# Nanobody substitutions against a gamma-butyrobetaine hydroxylase-like domain

The surface covered by this nanobody consisted of strands and adjoining loops, with nonpolar side chains lying among charged ones. It belonged to a gamma-butyrobetaine hydroxylase-like N-terminal domain-containing protein from a Deltaproteobacteria bacterium.

Target sequence: MLKLKKKTKPEKILMGDELYILWQDGKESHIKYFDLRDSCPCATCIDEFSGLKKLDPKTIPKDVRPLRSEYVGNYALRVYWSDSHDTGIFHYKMLRTFNNSQ

Starting nanobody: QVQLQESGGGLEQAGDSLRLSCAASGLTLSTNFMGWFRQAPGKEREFVAYIDSSGDDTYYTNSVKGRFTISRDNAKNTVYLQMNSLKPEDTAVYYCARLKNYVPFLRAYYYDYWGQGTQVTVSS

This is the structural model for those sequences.
């Protein structure tokens, strides 16, 4: 279970007005829920092999928020969304790069 | 029937300390994440502090960090909020609540059992 590096291993995850992550290297991520939902990596949202985005952002409610969440092993966060989308598993290494792409 | 009962509120002067208690019945706190919230008149209920089921993971809103300490005694089925260096802006009704999730959520919407609240008033 040593597949995560310090910069992609969370120290703390908080579901506030935004997703907040304190990483073990001391860096922080602040991710808006709309942007997180828009980035969902599941097969209905993104083609797994080509990486082409299937999800149309116009179909995402502006007030989308998590209804609940759970840890997936030691490597990801699953989020159950208010738009009834529940297949999103967000790997920590993807979450760490989020602020640089958004 | 689940009940949470806060106690320990009162009238204090700035700089004083106060300890709030939240006793549970019908709910075993040792398997539950708990939070303290407060509500000043005319404001939304705001997050104060969170504690996980073991007491090892805690988090505080910025305005109370270093002054307030959340703790739990699972044998007594009770959660506490130690409030030191009280300020007039701490004046509010304080509520304890159970988080219905095991990833920390900070908004009151995610808490499903609430106490009746205890008034804390801090005069300058």
């Amino acid at each position: 279970m040593l597949k995560l590096k310090k910069k992609t291993k969370p120290e703390k995850i908080l579901m506030g007005d935004e997703l907040y992550i304190l990483w073990q290297d001391g860096k922080e991520s602040h991710i808006k829920y709309f942007d997180l939902r828009d980035s969902c990596p599941c097969a209905t949202c993104i083609d797994e092999f080509s990486g082409l985005k299937k999800l149309d952002p116009k179909t995402i409610p502006k007030d989308v928020r998590p209804l609940r969440s759970e840890y997936v092993g030691n490597y990801a966060l699953r989020v159950y969304w208010s738009d009834s989308h529940d297949t999103g598993i967000f790997h920590y290494k993807m979450l760490r790069t989020f602020n640089n792409s958004q | 029937q689940v009940q949470l009962q806060e106690s320990g509120g009162g009238l204090e002067q700035a700089g004083d300390s106060l300890r709030l208690s939240c006793a549970a019945s019908g709910l075993t706190l040792s398997t539950n994440f708990m939070g303290w919230f407060r509500q000043a008149p005319g404001k939304e209920r705001e997050f104060v502090a969170y504690i996980d089921s073991s007491g090892d993971d805690t988090y505080y809103t910025n305005s109370v960090k270093g002054r307030f300490t959340i703790s739990r005694d699972n044998a007594k089925n009770t959660v506490y909020l130690q409030m030191n260096s009280l300020k007039p802006e701490d004046t509010a009704v304080y509520y304890c609540a159970r988080l219905k999730n095991y990833v920390p959520f900070l908004r009151a919407y995610y808490y499903d059992y609430w106490g009746q609240g205890t008034q804390v008033t801090v005069s300058s």

Numbering ran sequentially along each chain, without an antibody scheme. The binder's CDR2 loop met target K12 and L14, while its CDR3 loop covered target L14 to D17, R65 to Y71, and L77. All structures and effects on binding were a model's predictions, not measurements. Each mutant was made from the baseline, meaning the best design up to that point.

1. The first mutant combined Y to E at position 59, V to M at 103, R to I at 107 and Y to E at 110. The old residues touched, respectively, target L14, a pocket around M15, D17, and P66 and L67. According to the model, the set likely diminished binding greatly. No reliable pose emerged, perhaps because a salt bridge was removed while charges replaced two packing rings.

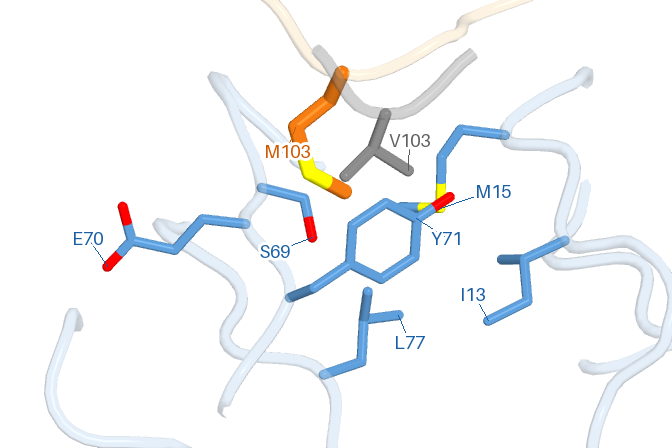
V to M at position 103, laid onto the earlier pose, with the old side chain gray, the new one orange, and target residues including M15, Y71 and L77 blue. Only one of the repeated predictions is pictured each time, with dashes for its possible hydrogen bonds; the discussion ignores those that don't recur across predictions.

2. The substitutions were F to G at position 33, K to N at 100, P to D at 104 and Y to E at 109. Only the latter two sites had steady contacts, P104 with target L14 and M15, and Y109 with target R65. With these changes, the predicted grip was far worse. The model could not place the binder with confidence, and no single cause could be separated.

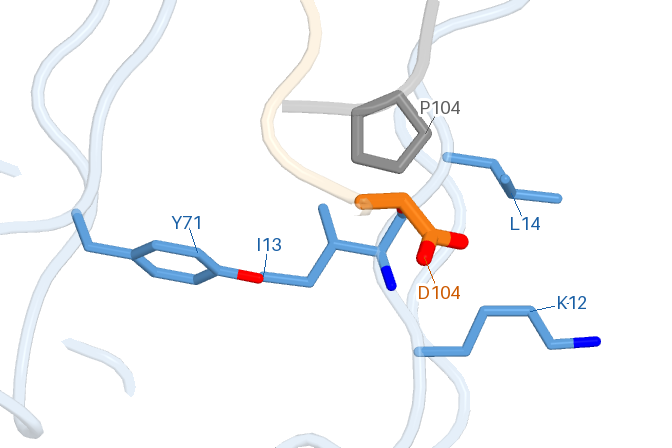
P to D at position 104, near target K12, I13, L14 and Y71.

3. Y to M at position 102 came with R to K at 107. The tyrosine had grazed target Y71, and the arginine had formed a salt bridge with target D17. Versus the baseline, this mutant was predicted to bind better and was carried forward. M102 still grazed the target, K107 kept the bridge while packing against D17, and binder Y59 reached target K12. Closer packing may have helped.

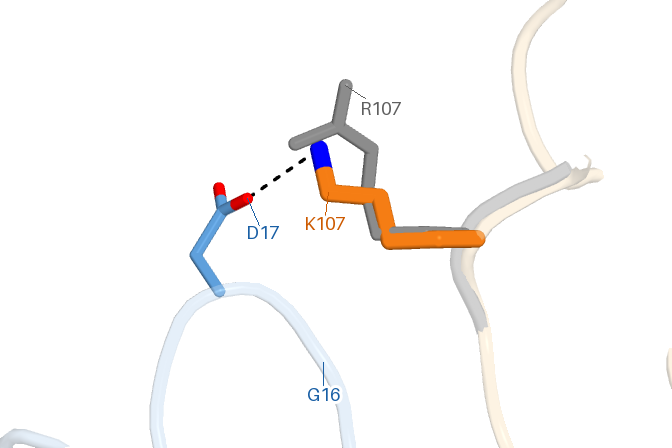
R to K at position 107, beside target G16 and D17.

4. This mutant carried M to I at position 34, K to N at 100, M to S at 102 and P to I at 104. The first two sites lacked steady contacts, M102 grazed target Y71, and P104 lay against target L14 with a backbone hydrogen bond to M15. Grafting these onto the baseline improved its modelled grip, and all four were kept. I104 retained both contacts and S102 brushed target S69 to Y71, although binder N101 and V103 lost some packing. Isoleucine may have suited this nonpolar strand, but its effect was not isolated.

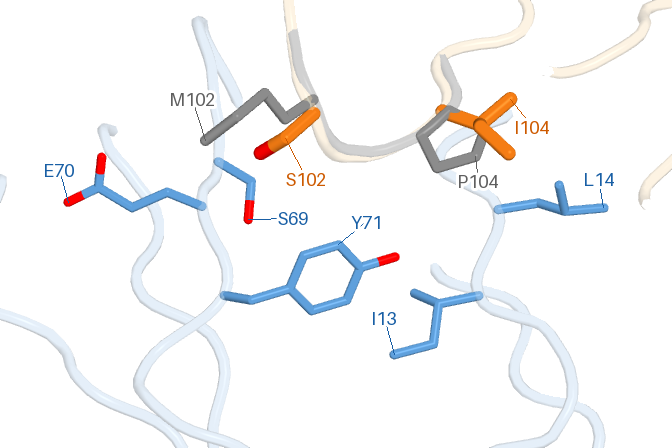
P to I at position 104 and M to S at 102, near target L14 and S69 to Y71.

5. F to W at position 105 accompanied Y to V at 110. F105 had rested on target M15, P66, R68 and S69, while Y110 hydrogen-bonded to target R65 and P66 and touched L67. Our calculations indicated that the pair was roughly neutral toward complex formation, so the baseline stayed. W105 added target L67, V110 made little contact, and binder Y109 took over the bond to P66. Gains and losses may have cancelled.

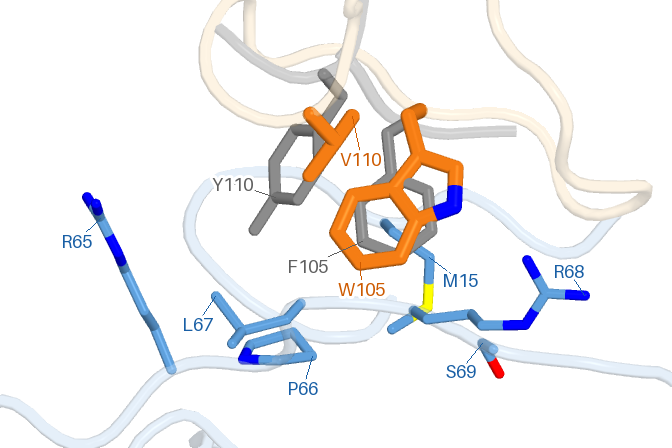
F to W at position 105 and Y to V at 110, with target M15 and R65 to S69.

6. Y to V at position 50 and N to H at 101 replaced a residue without steady contacts and one skimming target R68 and S69. If both were made, binding was expected to be comparable, and neither was kept. H101 packed against target R68 while binder L106 left target L14, possibly an even trade.

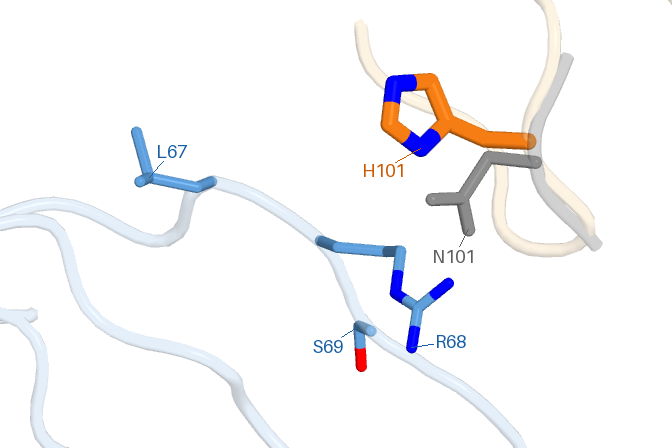
N to H at position 101, beside target L67, R68 and S69.

7. I to G at position 104 and L to I at 106 altered two residues that touched target L14 and bonded to the M15 backbone. From what the model said, they likely diminished binding. Both backbone bonds survived, but neither residue packed against L14, and binder Y110 also lost contacts. Despite gains elsewhere, uncovering the target leucine probably cost hydrophobic burial.

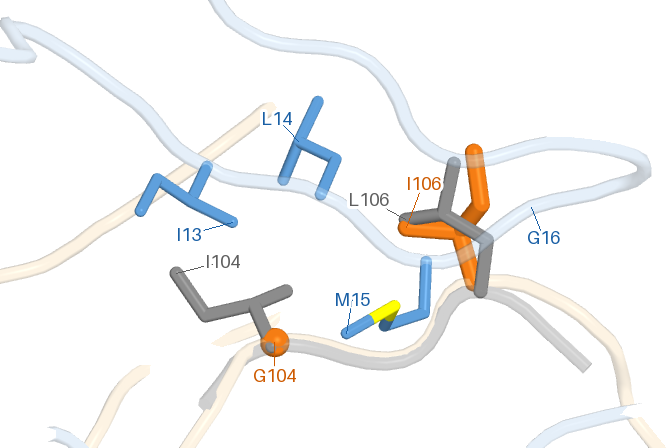
L to I at position 106 and I to G at 104, along target I13 to G16.

8. V to I at position 103 enlarged the side chain nestled among target M15, S69, E70 and Y71. With this substitution, the binder was predicted to grip worse. Isoleucine touched the same residues, while binder N101 regained target R68 and binder Y110 lost its bond to target R65. The pocket seemed to have little room beyond valine.

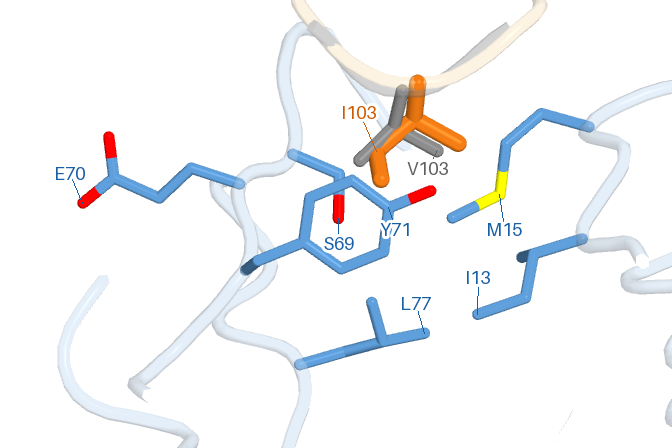
V to I at position 103, among target M15, S69, E70 and Y71.

9. Y to M at position 110 removed the ring that touched target L67 and hydrogen-bonded to R65 and the P66 backbone. Versus the baseline, the mutant bound better in the model and replaced it. Methionine only brushed L67, but binder Y109 now bonded to the target P66 backbone and binder K107 packed against target G16. The benefit may have come from these neighbours settling.

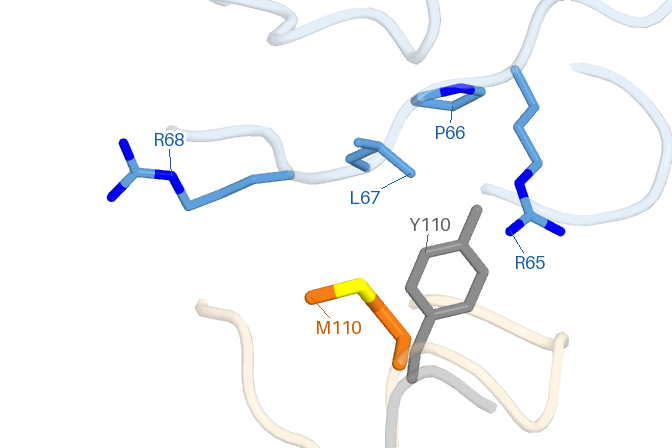
Y to M at position 110, near target R65 to R68.

10. The substitutions were S to G at position 102, V to I at 103, K to R at 107 and M to Y at 110. S102 and M110 had touched lightly, V103 filled its pocket, and K107 met target G16 and D17. Grafting them onto the baseline greatly loosened its predicted grip, leaving no dependable pose. I103, unfavorable alone, probably contributed, as may the two reversions.

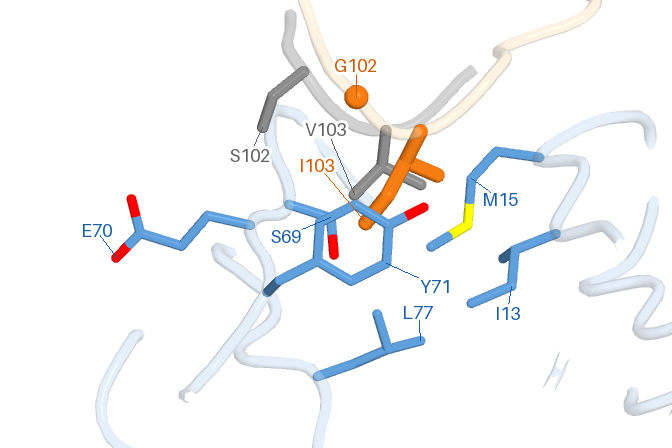
V to I at position 103 and S to G at 102, near target M15 and S69 to Y71.

11. D to E at position 57 lengthened the side chain paired with target K12. Our calculations indicated that this disfavored complex formation. The salt bridge persisted, but the glutamate also approached target E11, suggesting repulsion between like charges.

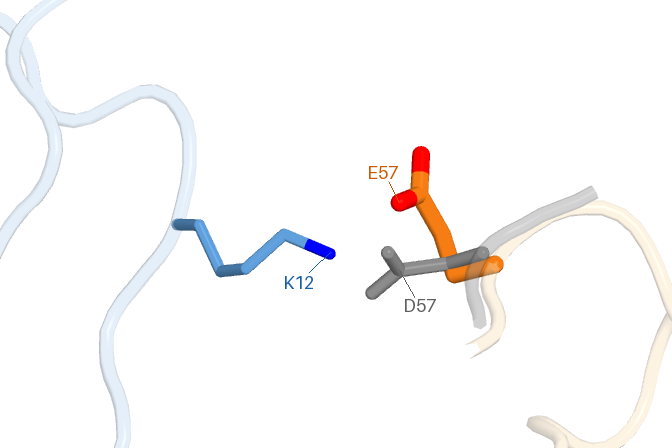
D to E at position 57, beside target K12.

12. L to D at position 99 joined Y to E at 109. L99 had no steady contact, whereas Y109 lay against target R65 and bonded to the P66 backbone. With both made, binding was expected to be much poorer. E109 scarcely reached R65, and binder Y50 lost the packing it now had against target L14. D99 made no steady contact but might have disturbed the loop.

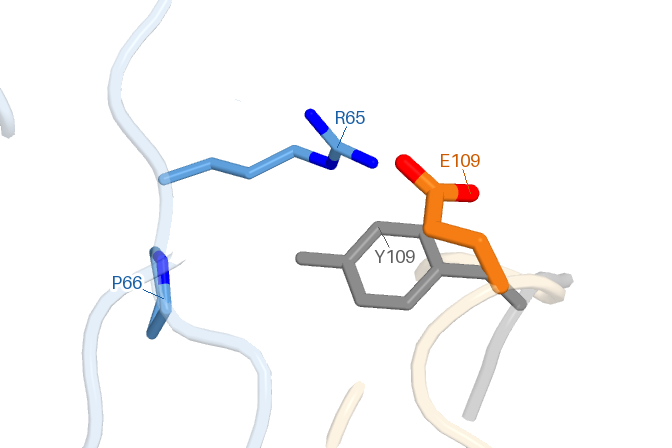
Y to E at position 109, near target R65 and P66.

13. V to W at position 103 and Y to N at 109 changed the residues facing the target's M15 pocket and R65 loop. The model suggested that they sharply diminished binding, and it found no trustworthy pose. Tryptophan probably overfilled a site where even isoleucine fared poorly, though losing the tyrosine could also have mattered.

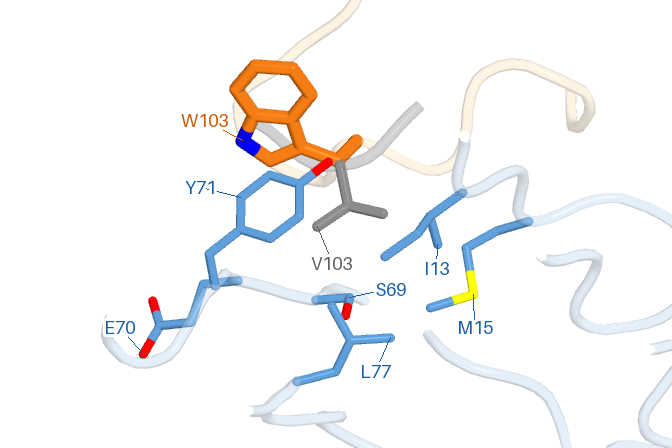
V to W at position 103, laid onto the earlier pose, among target M15, Y71 and L77.

14. Y to D at position 50 and Y to Q at 109 removed rings resting on target L14 and R65, respectively. With these, the computed grip was far worse, and the binder's placement was uncertain. Valine had been tolerated at position 50 in mutant 6, so any harm there may have reflected a charge beside the target leucine.

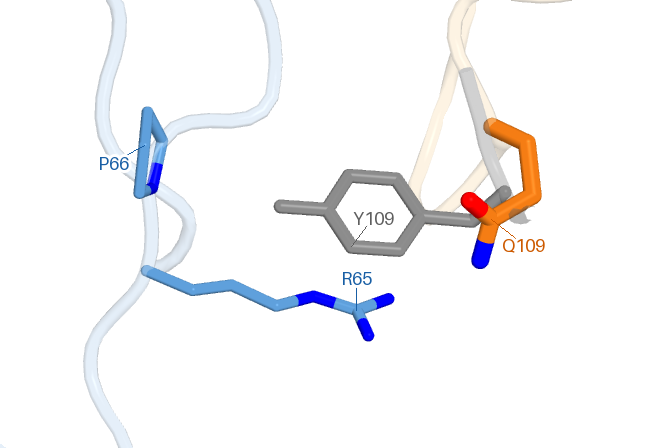
Y to Q at position 109, laid onto the earlier pose, beside target R65 and P66.

15. Y to E at position 109 was made alone, replacing the ring that engaged target R65 and P66. Versus the baseline, it was predicted to bind worse. Glutamate formed a salt bridge with R65, which apparently did not repay the lost packing and backbone bond. The drop was smaller than in mutant 12, suggesting that binder D99 had added harm there.

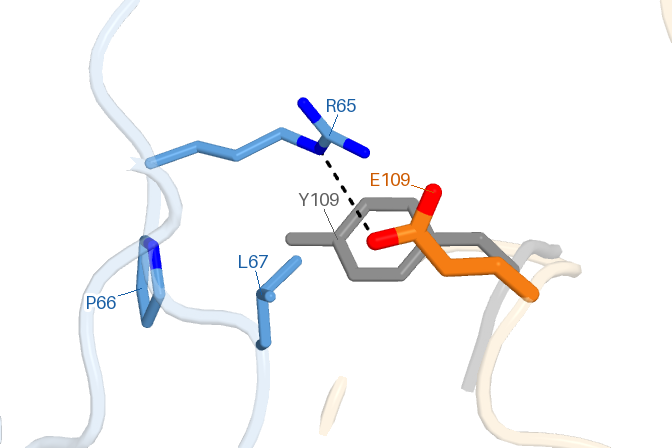
Y to E at position 109, with target R65, P66 and L67.

16. I to M at position 104 and F to W at 105 changed neighbours covering target L14, M15, P66, R68 and S69. Adding them to the baseline greatly loosened its modelled grip. Both kept their contacts, and only binder Y50's packing against target L14 was lost. The contacts did not explain so large a drop.

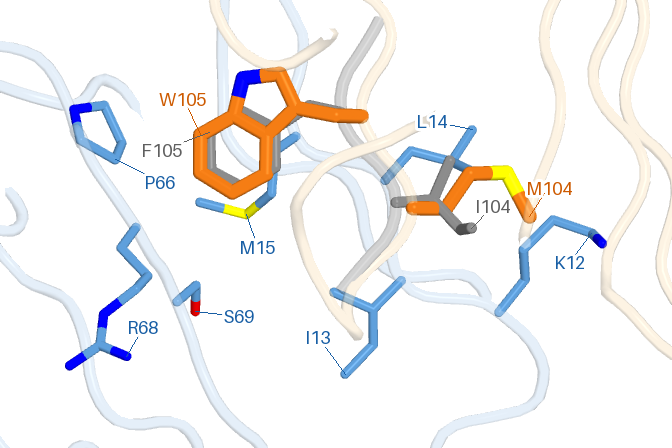
F to W at position 105 and I to M at 104, near target L14, M15, P66 and R68.

17. L to H at position 106 replaced a residue that covered target L14 and G16 and bonded to the M15 backbone. Our calculations indicated that this strongly disfavored complex formation. No convincing pose remained, plausibly because a polar ring fitted badly against this nonpolar stretch.

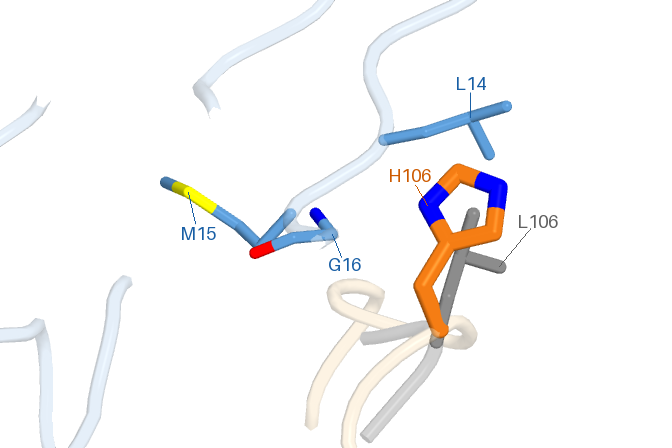
L to H at position 106, laid onto the earlier pose, beside target L14, M15 and G16.

18. This mutant combined N to D at position 101, V to I at 103, I to F at 104 and Y to R at 109. The old residues' partners included the target's S69 backbone, M15, L14 and R65, respectively. If all four were made, binding was expected to be far poorer. The pose was unresolved, so crowding and repulsion from target R65 remained conjectures.

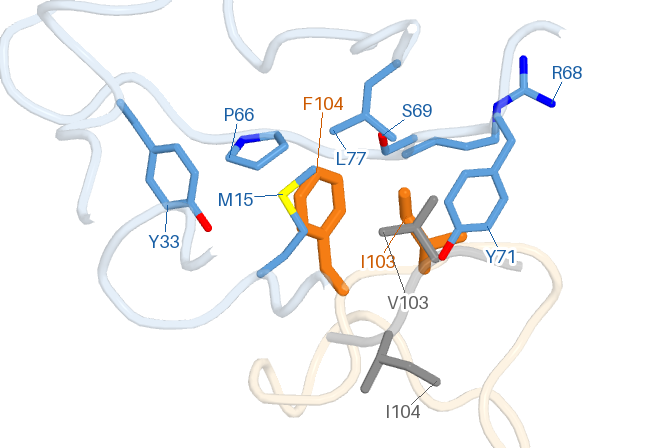
V to I at position 103 and I to F at 104, laid onto the earlier pose, near target M15, S69 and Y71.

19. Y to F at position 59 came with N to R at 101. Y59 had touched target L14, and N101 had bonded to the target S69 backbone. By the model's account, the pair likely diminished binding greatly. F59 kept its packing, while R101 sat near target R68, making charge repulsion the likelier, though unisolated, cause.

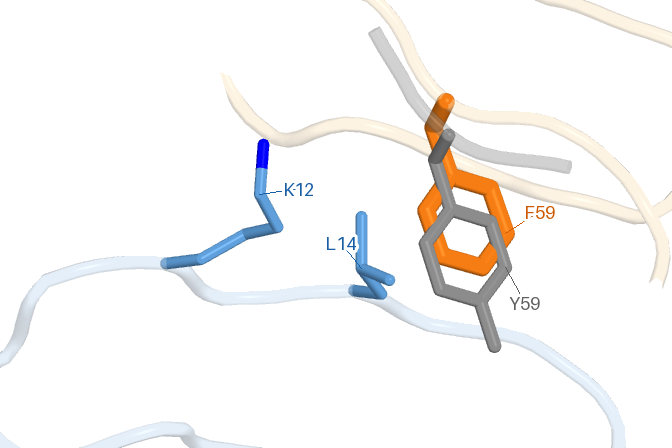
Y to F at position 59, beside target K12 and L14.

The best design overall was mutant 9, predicted to bind far better than the start and modelled with a confident interface. It carried M to I at position 34, K to N at 100, Y to S at 102, P to I at 104, R to K at 107 and Y to M at 110.

Final sequence: QVQLQESGGGLEQAGDSLRLSCAASGLTLSTNFIGWFRQAPGKEREFVAYIDSSGDDTYYTNSVKGRFTISRDNAKNTVYLQMNSLKPEDTAVYYCARLNNSVIFLKAYMYDYWGQGTQVTVSS

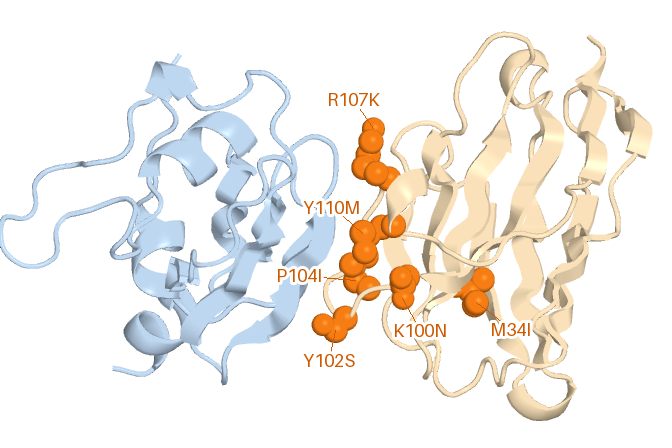
The whole final complex, with the target pale blue, the binder pale orange and side chains differing from the start as orange spheres.

The predictions favored a closely fitted, nonpolar core in the binder's CDR3: a small V103 in the pocket, an aromatic F105 beside it, and aliphatic I104 and L106 covering target L14 while bonding to the M15 backbone. Binder Y50 and Y59 covered the same leucine. Around this core, they favored the short acid D57 and neighbouring T58 at target K12, K107 at target D17, a neutral N101 at target S69, and Y109 at target R65 and P66, with methionine preferred to tyrosine at binder position 110. They argued against extra bulk at binder position 103, a polar ring at 106, losing the tyrosine at 109, and placing like charges near target E11 or, less certainly, R68.